The target is a DUF4440 domain-containing protein from Bacteria.

Target sequence: MVLPPELARVLTDYEAYWKAGDAAALARLFTDDGFVLPPGQPLVRGRAAIQKLYTGPGSPLSLRAFAYAMHGKVGYIIGGFSPERGTPDEGKFTLTLRKDKHGRWLIVSDMDNFNRRRP

Starting binder sequence: QEYSVEEKRKDIEKLFENPDEDTRAELYAKYGFYQIKRMFYFARKYKEIKKIPDPEERRKKKEELLEMAGDKGFDKFGFKSGKELLEYLDKQ

The two are predicted to dock like this:
Amino acid sequence: MVLPPELARVLTDYEAYWKAGDAAALARLFTDDGFVLPPGQPLVRGRAAIQKLYTGPGSPLSLRAFAYAMHGKVGYIIGGFSPERGTPDEGKFTLTLRKDKHGRWLIVSDMDNFNRRRP
Amino acid sequence: QEYSVEEKRKDIEKLFENPDEDTRAELYAKYGFYQIKRMFYFARKYKEIKKIPDPEERRKKKEELLEMAGDKGFDKFGFKSGKELLEYLDKQ
Repeated sequence: MVLPPELARVLTDYEAYWKAGDAAALARLFTDDGFVLPPGQPLVRGRAAIQKLYTGPGSPLSLRAFAYAMHGKVGYIIGGFSPERGTPDEGKFTLTLRKDKHGRWLIVSDMDNFNRRRP
Repeated sequence: QEYSVEEKRKDIEKLFENPDEDTRAELYAKYGFYQIKRMFYFARKYKEIKKIPDPEERRKKKEELLEMAGDKGFDKFGFKSGKELLEYLDKQ
């Protein structure tokens, strides 16, 4: 799967900021009133709360895209995540995206969960 | 909800003891998905480092792990830093 460069940047930046443990940079990938919908927890809304959610030590992350679409200023990416490139995915995600007035694609919502479940 | 430092440290020790799925689910619920996910990587690397026979190589690998991880987010588990966590684990 080959993403258009403007969508590929979203995943590339997310990987880099996650690896660096840069929660402020991660939060800036979202729209001002964006959402994270984490597994098994209440949703988190807004850049300040998202930054708090993402605070933690740096660790590797690999994101793979399976599908995307763009129409006007709205788009989505469906993908999978793993701890390291070349390893099996541990989970999957959907990103809903919006293009801002400067031409940047930002995350409106990020929903993900593990591929494995617990009863 | 606030847990004592002792409770937090005992909870994080579970990550280093190869926890079953129920224990992992409890840790995710208690501390958050992303926080525990990041800590699983740290725990895996620590376990790999422990298996290295050469003490000098272990020290170098610990330094590399700490540099990559930085110091943010360990307070949620009752530690001032990744270094303090590693020192704690080495004594267990």

The structures and the changes in binding described here both come from a structure prediction model's view of each variant; none of them has been measured.

### Design 1: R38L + M68I

This design swaps Arg38, in helix 3 of the binder, for leucine and Met68, in helix 4, for isoleucine. It ranks far worse than the starting design, which stays the reference. In the reference, the Arg38 side chain hydrogen-bonds to the backbone of the target's Trp18, Tyr54 and Pro57 and lies against Trp18, Gly56 and Pro57, while Met68 rests on the target's Gly58. With both swaps, the model no longer settles on a reliable placement for the binder, so no new contacts can be read. Leucine cannot make arginine's hydrogen bonds, which may matter here, but this design alone cannot divide the loss between the two positions.

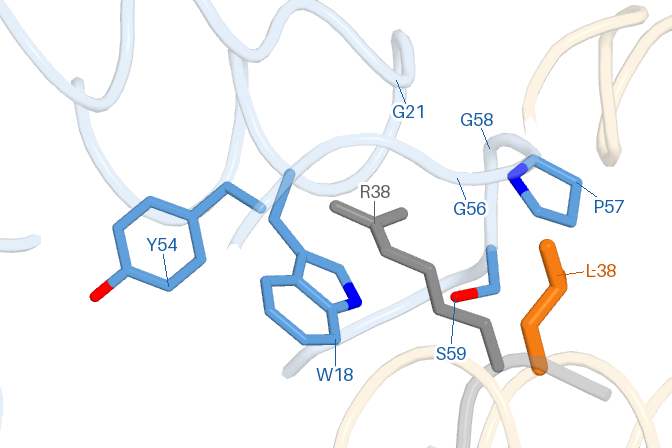
Close-up of R38L, laid onto the earlier design's pose, with the old side chain gray, the new one orange and the target's residues, including Trp18, Tyr54 and Pro57, blue. Throughout, dashed lines are the polar contacts of just the one model drawn; the text goes by what most predictions agree on, which may be fewer bonds.

### Design 2: M68I

Here the helix 4 swap is made alone, and the design ranks about level with the reference, which does not change. Met68 packs against the target's Gly58; Ile68 makes only light contact with Gly58 and Lys19. Elsewhere, the salt bridge between the binder's Lys37 and the target's Glu90 disappears. One nonpolar side chain replaces another, which may be why so little changes in the prediction. Since M68I costs almost nothing by itself, the large loss in the previous design points towards R38L, or towards the two swaps acting together.

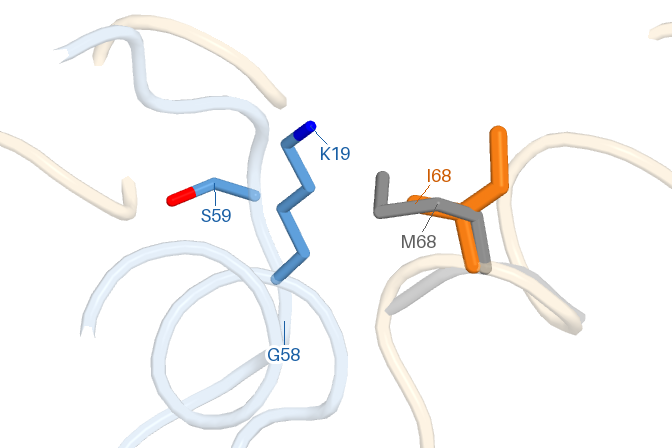
Close-up of M68I beside the target's Lys19, Gly58 and Ser59.

### Design 3: K72Y

Lys72 sits in a loop of the binder, and this design makes it tyrosine. The modelled interaction gets far weaker, and the reference is kept. Lys72 had only a slight contact with the target's Gly56 and Pro57, so there was little to lose directly. Yet with Tyr72 the binder has no dependable predicted placement. Tyrosine is bulky and aromatic where lysine is flexible and charged, but the contacts do not explain so large a drop.

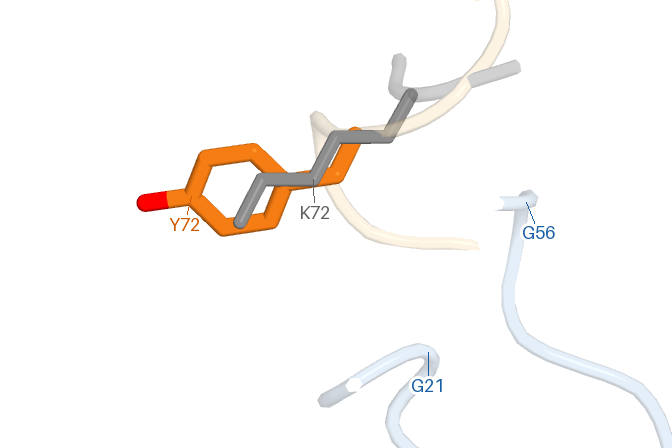
Close-up of K72Y near the target's Gly21 and Gly56.

### Design 4: K51N

Lys51, in helix 3, becomes asparagine. Predicted affinity is essentially unchanged, and the reference stands. Neither the lysine nor the asparagine has a steady contact with the target. The swap removes a positive charge, but at a position that appears to lie outside the working interface, which would fit the flat result.

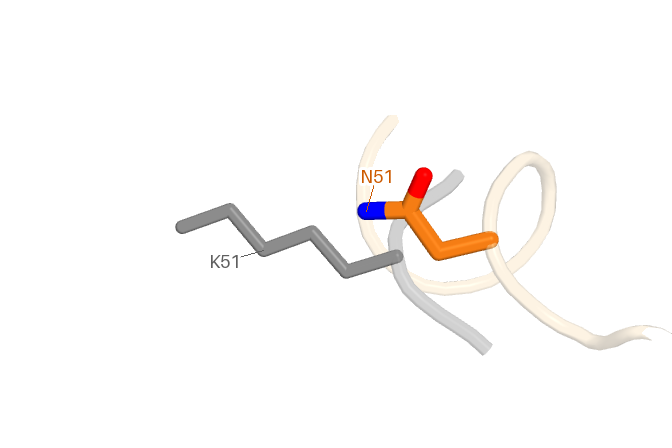
Close-up of K51N, with no target residue close enough to be drawn.

### Design 5: G32V + M68Q

Gly32, in the loop before helix 3, becomes valine, and Met68 becomes glutamine. The pair comes out far behind in the prediction, so neither swap is carried forward. Gly32 only brushes the target's Gln41, and Met68 packs on Gly58; after the swaps, no trustworthy pose remains to compare. Valine adds bulk where glycine has no side chain, and glutamine puts a polar group where methionine was nonpolar. Either could contribute, and nothing here separates them.

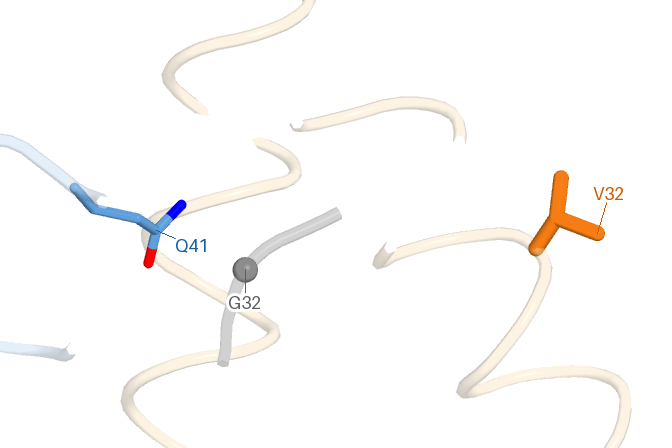
Close-up of G32V, laid onto the earlier design's pose, near the target's Gln41.

### Design 6: Y34R

Tyr34, in helix 3, is replaced by arginine. This design ranks better than the reference and takes its place, so Arg34 is carried forward. Tyr34 packed on the target's Trp18, Val36, Pro38, Leu53 and Tyr54 and hydrogen-bonded to Asp112. Arg34 gives up Val36 and Pro38 but keeps Trp18, Leu53 and Tyr54, hydrogen-bonds to Tyr54, and forms salt bridges with Asp110 and Asp112. A positive side chain facing two negative ones is a likely reason for the gain. It comes despite the loss of the salt bridge from the binder's Lys37 to Glu90.

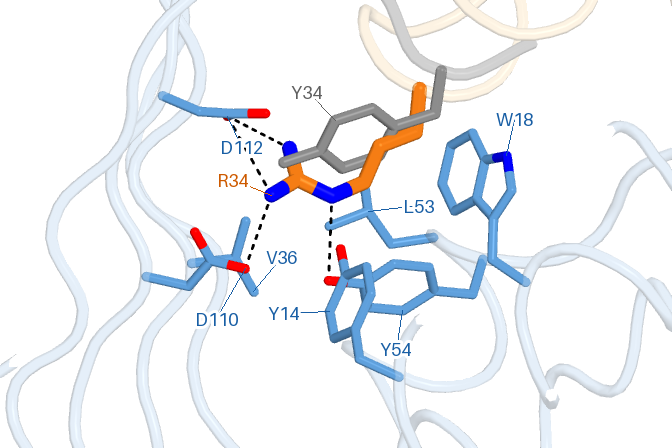
Close-up of Y34R among target residues including Trp18, Tyr54, Asp110 and Asp112.

### Design 7: R38K + M68I

Arg38 becomes lysine and Met68 becomes isoleucine, both on the Arg34 background. The design ranks far worse, and the reference is unchanged. Lys38 still packs on the target's Trp18 and still hydrogen-bonds to the backbone of Pro57, but it loses arginine's hydrogen bond to the backbone of Trp18. Ile68 covers the same residues as Met68 did, Ser59 and Pro60. New hydrogen bonds even appear from the binder's Gln35 and Lys76. The listed contacts do not account for a fall this large, and the blame cannot be assigned to either swap.

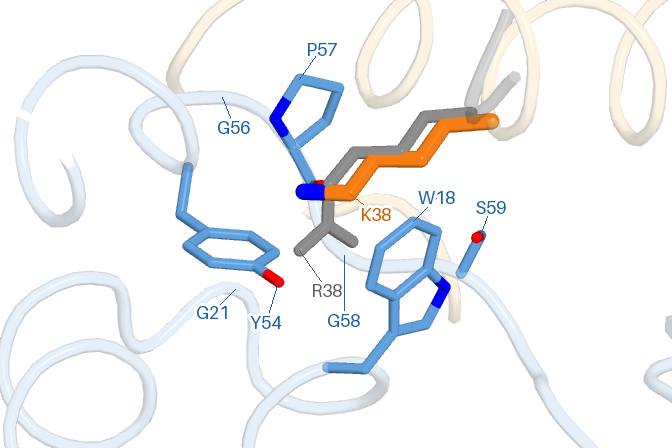
Close-up of R38K near the target's Trp18, Tyr54, Pro57 and Ser59.

### Design 8: F33V

Phe33, at the start of helix 3, becomes valine. The swap is expected to hurt badly, and Phe33 stays in the reference. The phenylalanine packs on the target's Pro39, Asp112, Asn113 and Phe114, and its backbone hydrogen-bonds to Gln41. With Val33, the model finds no confident arrangement. Valine is smaller and has no aromatic ring, so it probably cannot fill the same space against this surface.

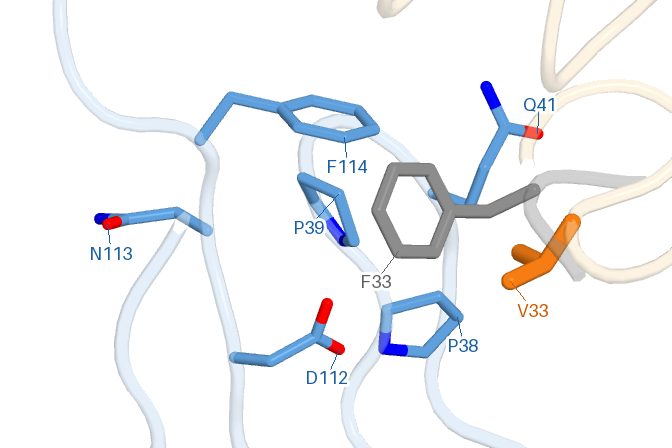
Close-up of F33V near the target's Pro39, Gln41, Asp112 and Phe114.

### Design 9: A29P + R38K

Ala29, in helix 2, becomes proline, and Arg38 becomes lysine. The pair ranks far better than the reference, and both swaps are carried forward. Pro29 makes light contact with the target's Gly40 and Gln41, where Ala29 touched only Gln41. Lys38 packs on Trp18 and Pro57 and hydrogen-bonds to the backbone of Pro57, with fewer contacts than Arg38 had. Helix 2 gains more: the binder's Asp22 pairs with the target's Arg116, and Arg24 pairs with Glu90 and packs on Phe114. These added charge pairs may help, but the gain belongs to the two swaps together. R38K also appeared in the failed pairing with M68I, so its effect seems to depend on its company.

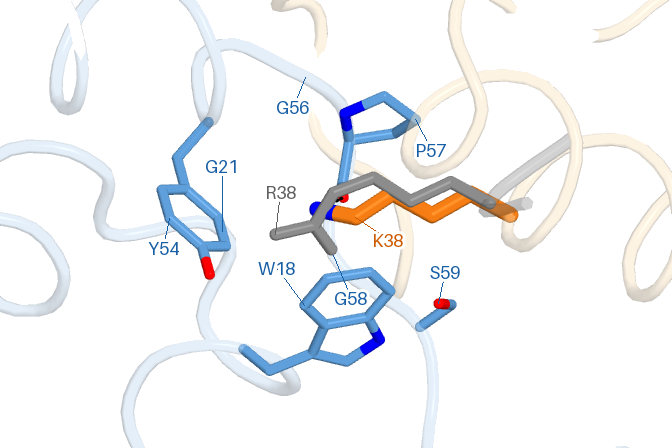
Close-up of R38K near the target's Trp18, Gly56 and Pro57.

### Design 10: R24L + Y28V

Two helix 2 residues change: Arg24 to leucine and Tyr28 to valine. Predicted affinity is far lower, and the reference holds. Arg24 had a salt bridge with the target's Glu90 and packed on Phe114; Leu24 touches Pro39, Gly40, Gln41 and Phe114 only lightly. Tyr28 packed on Pro39 and Phe114, whereas Val28 packs on Gln41. The binder also adopts a different pose. Losing a charge and an aromatic ring together plausibly weakens the hold of helix 2, though the shares are unknown.

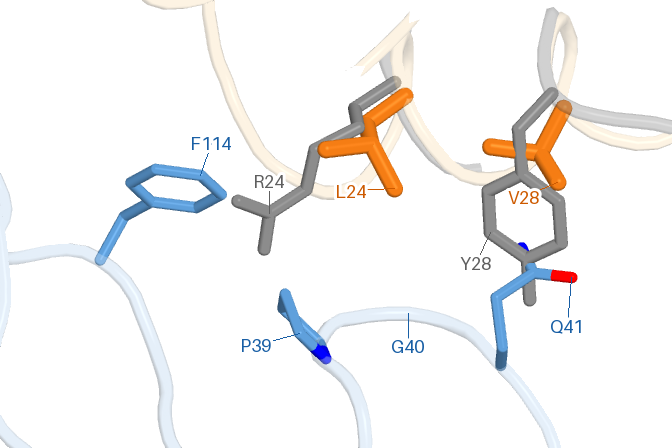
Close-up of R24L + Y28V, with the old binder laid onto the new pose, near the target's Pro39, Gln41 and Phe114.

### Design 11: K38M

Lys38 becomes methionine, and the modelled interaction gets far weaker; lysine is retained. Met38 still packs on the target's Trp18 and Pro57 and adds Gly56, so nonpolar contact is not what is missing. What goes is the side chain's hydrogen bond to the backbone of Pro57, which methionine cannot replace. That is a reasonable explanation, although helix 2 also loses Asp22's salt bridge with Arg116 and Tyr28's packing on Phe114.

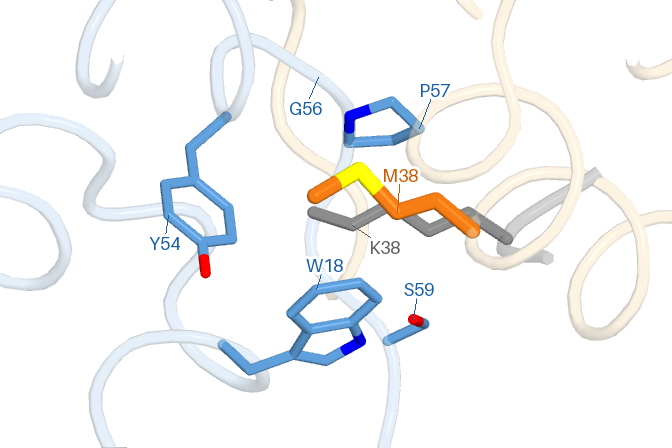
Close-up of K38M near the target's Trp18, Gly56 and Pro57.

### Design 12: Q35R

Gln35, in helix 3, becomes arginine, with no real change in rank, and the reference keeps its glutamine. The Gln35 side chain hydrogen-bonds to the backbone of the target's Leu53 and Thr55. Arg35 hydrogen-bonds to the backbone of Lys52 and Thr55 and to the Thr55 side chain. Both residues are polar enough to serve this edge, which may be why the result is even, despite the loss of Arg24's salt bridge with Glu90.

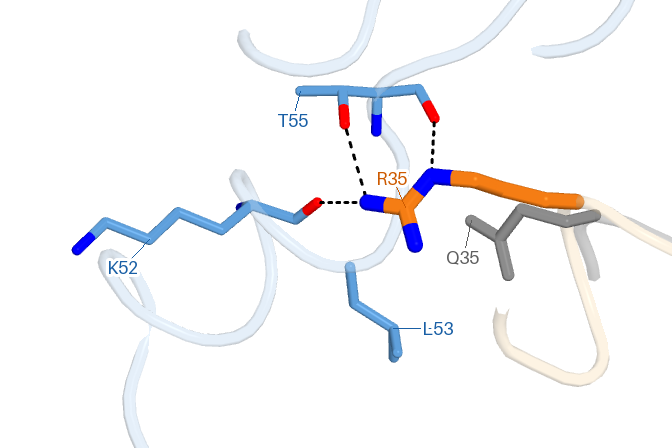
Close-up of Q35R near the target's Lys52, Leu53 and Thr55.

### Design 13: F33Y + K37R

Phe33 becomes tyrosine and Lys37, also in helix 3, becomes arginine. The design ranks worse, and neither swap is kept. Phe33 packed on the target's Pro39, Phe81, Asp112, Asn113 and Phe114; Tyr33 instead meets Pro38, Leu53 and Tyr54 as the whole pose shifts. Arg37 keeps the salt bridge with Asp112 and the packing on Trp18 and Phe114. Asp22 and Arg24 both lose their salt bridges. Tyrosine's added hydroxyl may suit the old Phe33 site poorly, but the pair leaves this open.

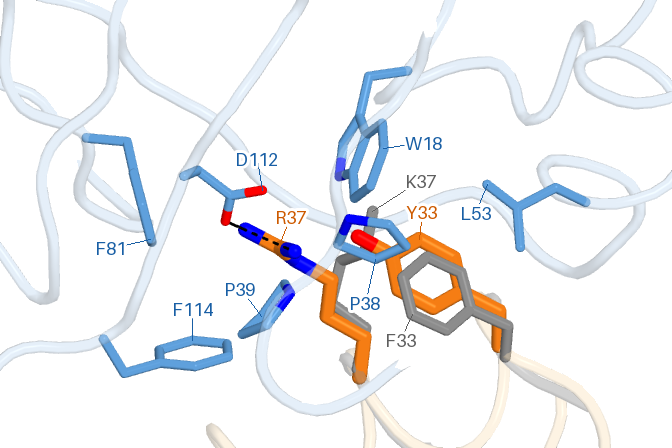
Close-up of F33Y + K37R, with the old binder laid onto the new pose, near target residues including Pro39, Phe81, Asp112 and Phe114.

### Design 14: A25E + F40Y

Ala25, in helix 2, becomes glutamate, and Phe40, in helix 3, becomes tyrosine. This design comes out ahead in the prediction and becomes the reference with both swaps. Ala25 barely met the target's Arg116, while Glu25 packs against it. Tyr40 keeps Phe40's contact with Glu90. Arg24 trades its salt bridge with Glu90 for a hydrogen bond to the backbone of Asn115. A negative side chain beside a positive one is a plausible source of the gain, but F40Y was not tested apart from it.

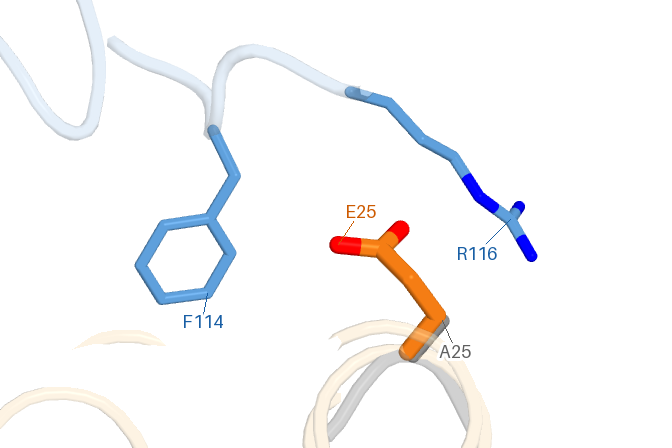
Close-up of A25E near the target's Phe114 and Arg116.

### Design 15: K38L

Lys38 becomes leucine, and the design ranks far worse, leaving the reference as it was. Leu38 stays packed on the target's Trp18 and Pro57 but loses Ser59 and the hydrogen bond to the backbone of Pro57. As with methionine, a nonpolar side chain keeps much of the packing and cannot supply the polar contact, which probably explains the drop.

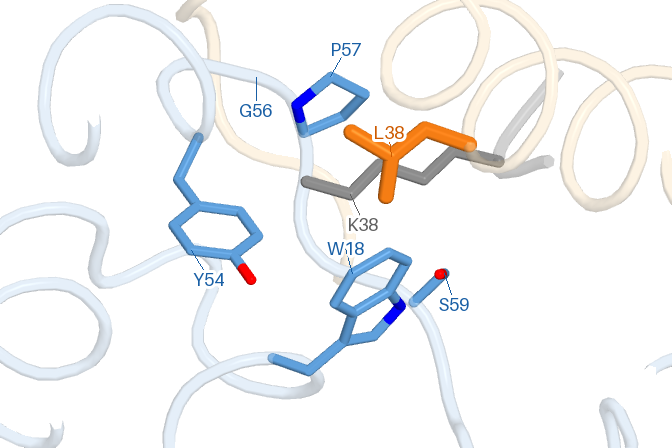
Close-up of K38L near the target's Trp18, Pro57 and Ser59.

### Design 16: K37R + K76I

Lys37 becomes arginine and Lys76, in a loop, becomes isoleucine. The prediction shows no meaningful difference, and the reference is retained. Arg37 reproduces Lys37's contacts: packing on the target's Trp18, Phe81 and Phe114, and a salt bridge with Asp112. Residue 76 has no steady contact either way. Keeping the positive charge at 37 probably keeps the interaction. This also makes F33Y the likelier source of the earlier loss alongside K37R, though the backgrounds differ.

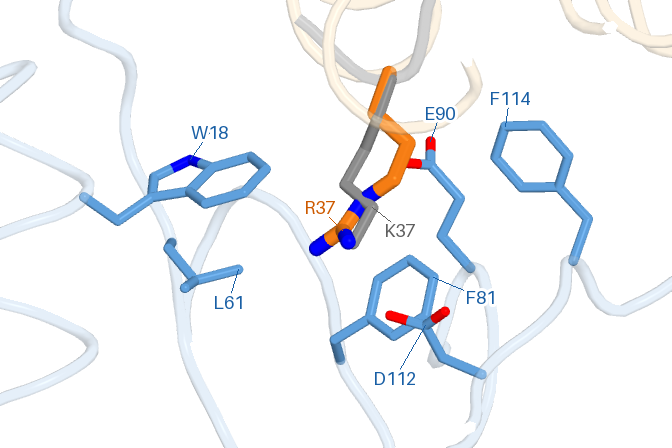
Close-up of K37R near the target's Trp18, Phe81, Asp112 and Phe114.

### Design 17: E21K + R34S

Glu21, in helix 2, becomes lysine, and Arg34 becomes serine. The design is predicted to bind less well, and the reference remains. The Glu21 side chain hydrogen-bonded to the backbone of the target's Arg117; Lys21 has no steady contact. Ser34 packs only on Tyr54, losing Trp18, Leu53 and the salt bridges with Asp110 and Asp112. Serine is short and uncharged, so it cannot replace those charge pairs, a likely part of the loss. The share due to E21K is unresolved.

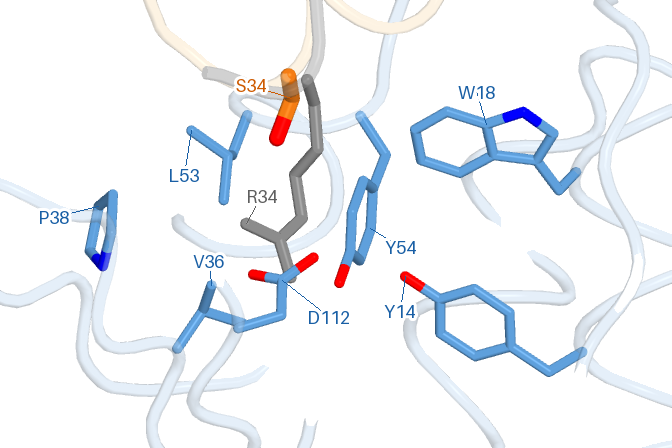
Close-up of R34S near target residues including Trp18, Leu53, Tyr54 and Asp112.

### The best design

The best design overall carries A25E, A29P, Y34R, R38K and F40Y, and ranks far better than the starting binder in the prediction.

Final binder sequence: QEYSVEEKRKDIEKLFENPDEDTREELYPKYGFRQIKKMYYFARKYKEIKKIPDPEERRKKKEELLEMAGDKGFDKFGFKSGKELLEYLDKQ

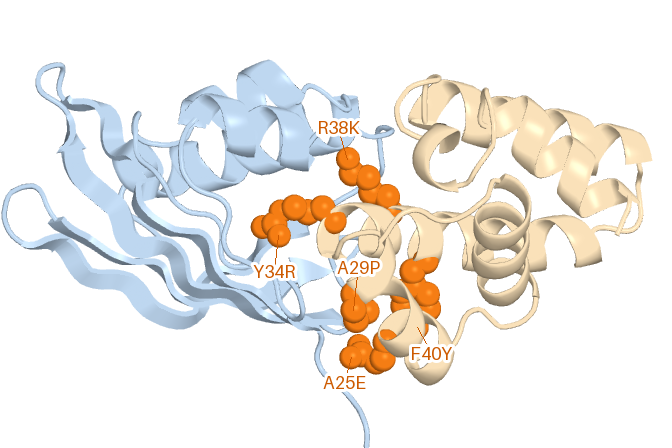
The whole final complex, with the target pale blue, the binder pale orange and the side chains that differ from the start shown as orange spheres.

### What this target wants from a binder

The predictions favor a helix 3 that combines an aromatic anchor with positive charge. Position 33 wants phenylalanine, set against the target's Pro39, Phe81 and Phe114; valine fares far worse, and tyrosine is doubtful. Position 34 favors arginine, which reaches Asp110 and Asp112. Position 37 accepts lysine or arginine, either of which can pair with Asp112. Position 38 needs a side chain that can pack on Trp18 and also hydrogen-bond to the backbone of Pro57: lysine serves in the best design, while leucine and methionine are best avoided. Position 35 tolerates glutamine or arginine.

Helix 2 supports this core. Arg24 and Tyr28 are worth keeping as a pair, since losing both is costly. Negative residues at 21, 22 and 25 suit the target's positive end around Arg116 and Arg117, though no swap there was tested alone. Proline at 29 belongs to a successful pair, so its own worth is unproven.

At position 68, methionine and isoleucine look equivalent alone, but isoleucine appears in two failed pairs. Tyrosine at 72 is best avoided, and valine at 32 is suspect. Positions 51 and 76 lie away from the steady contacts, and the swaps tried there offer little to gain.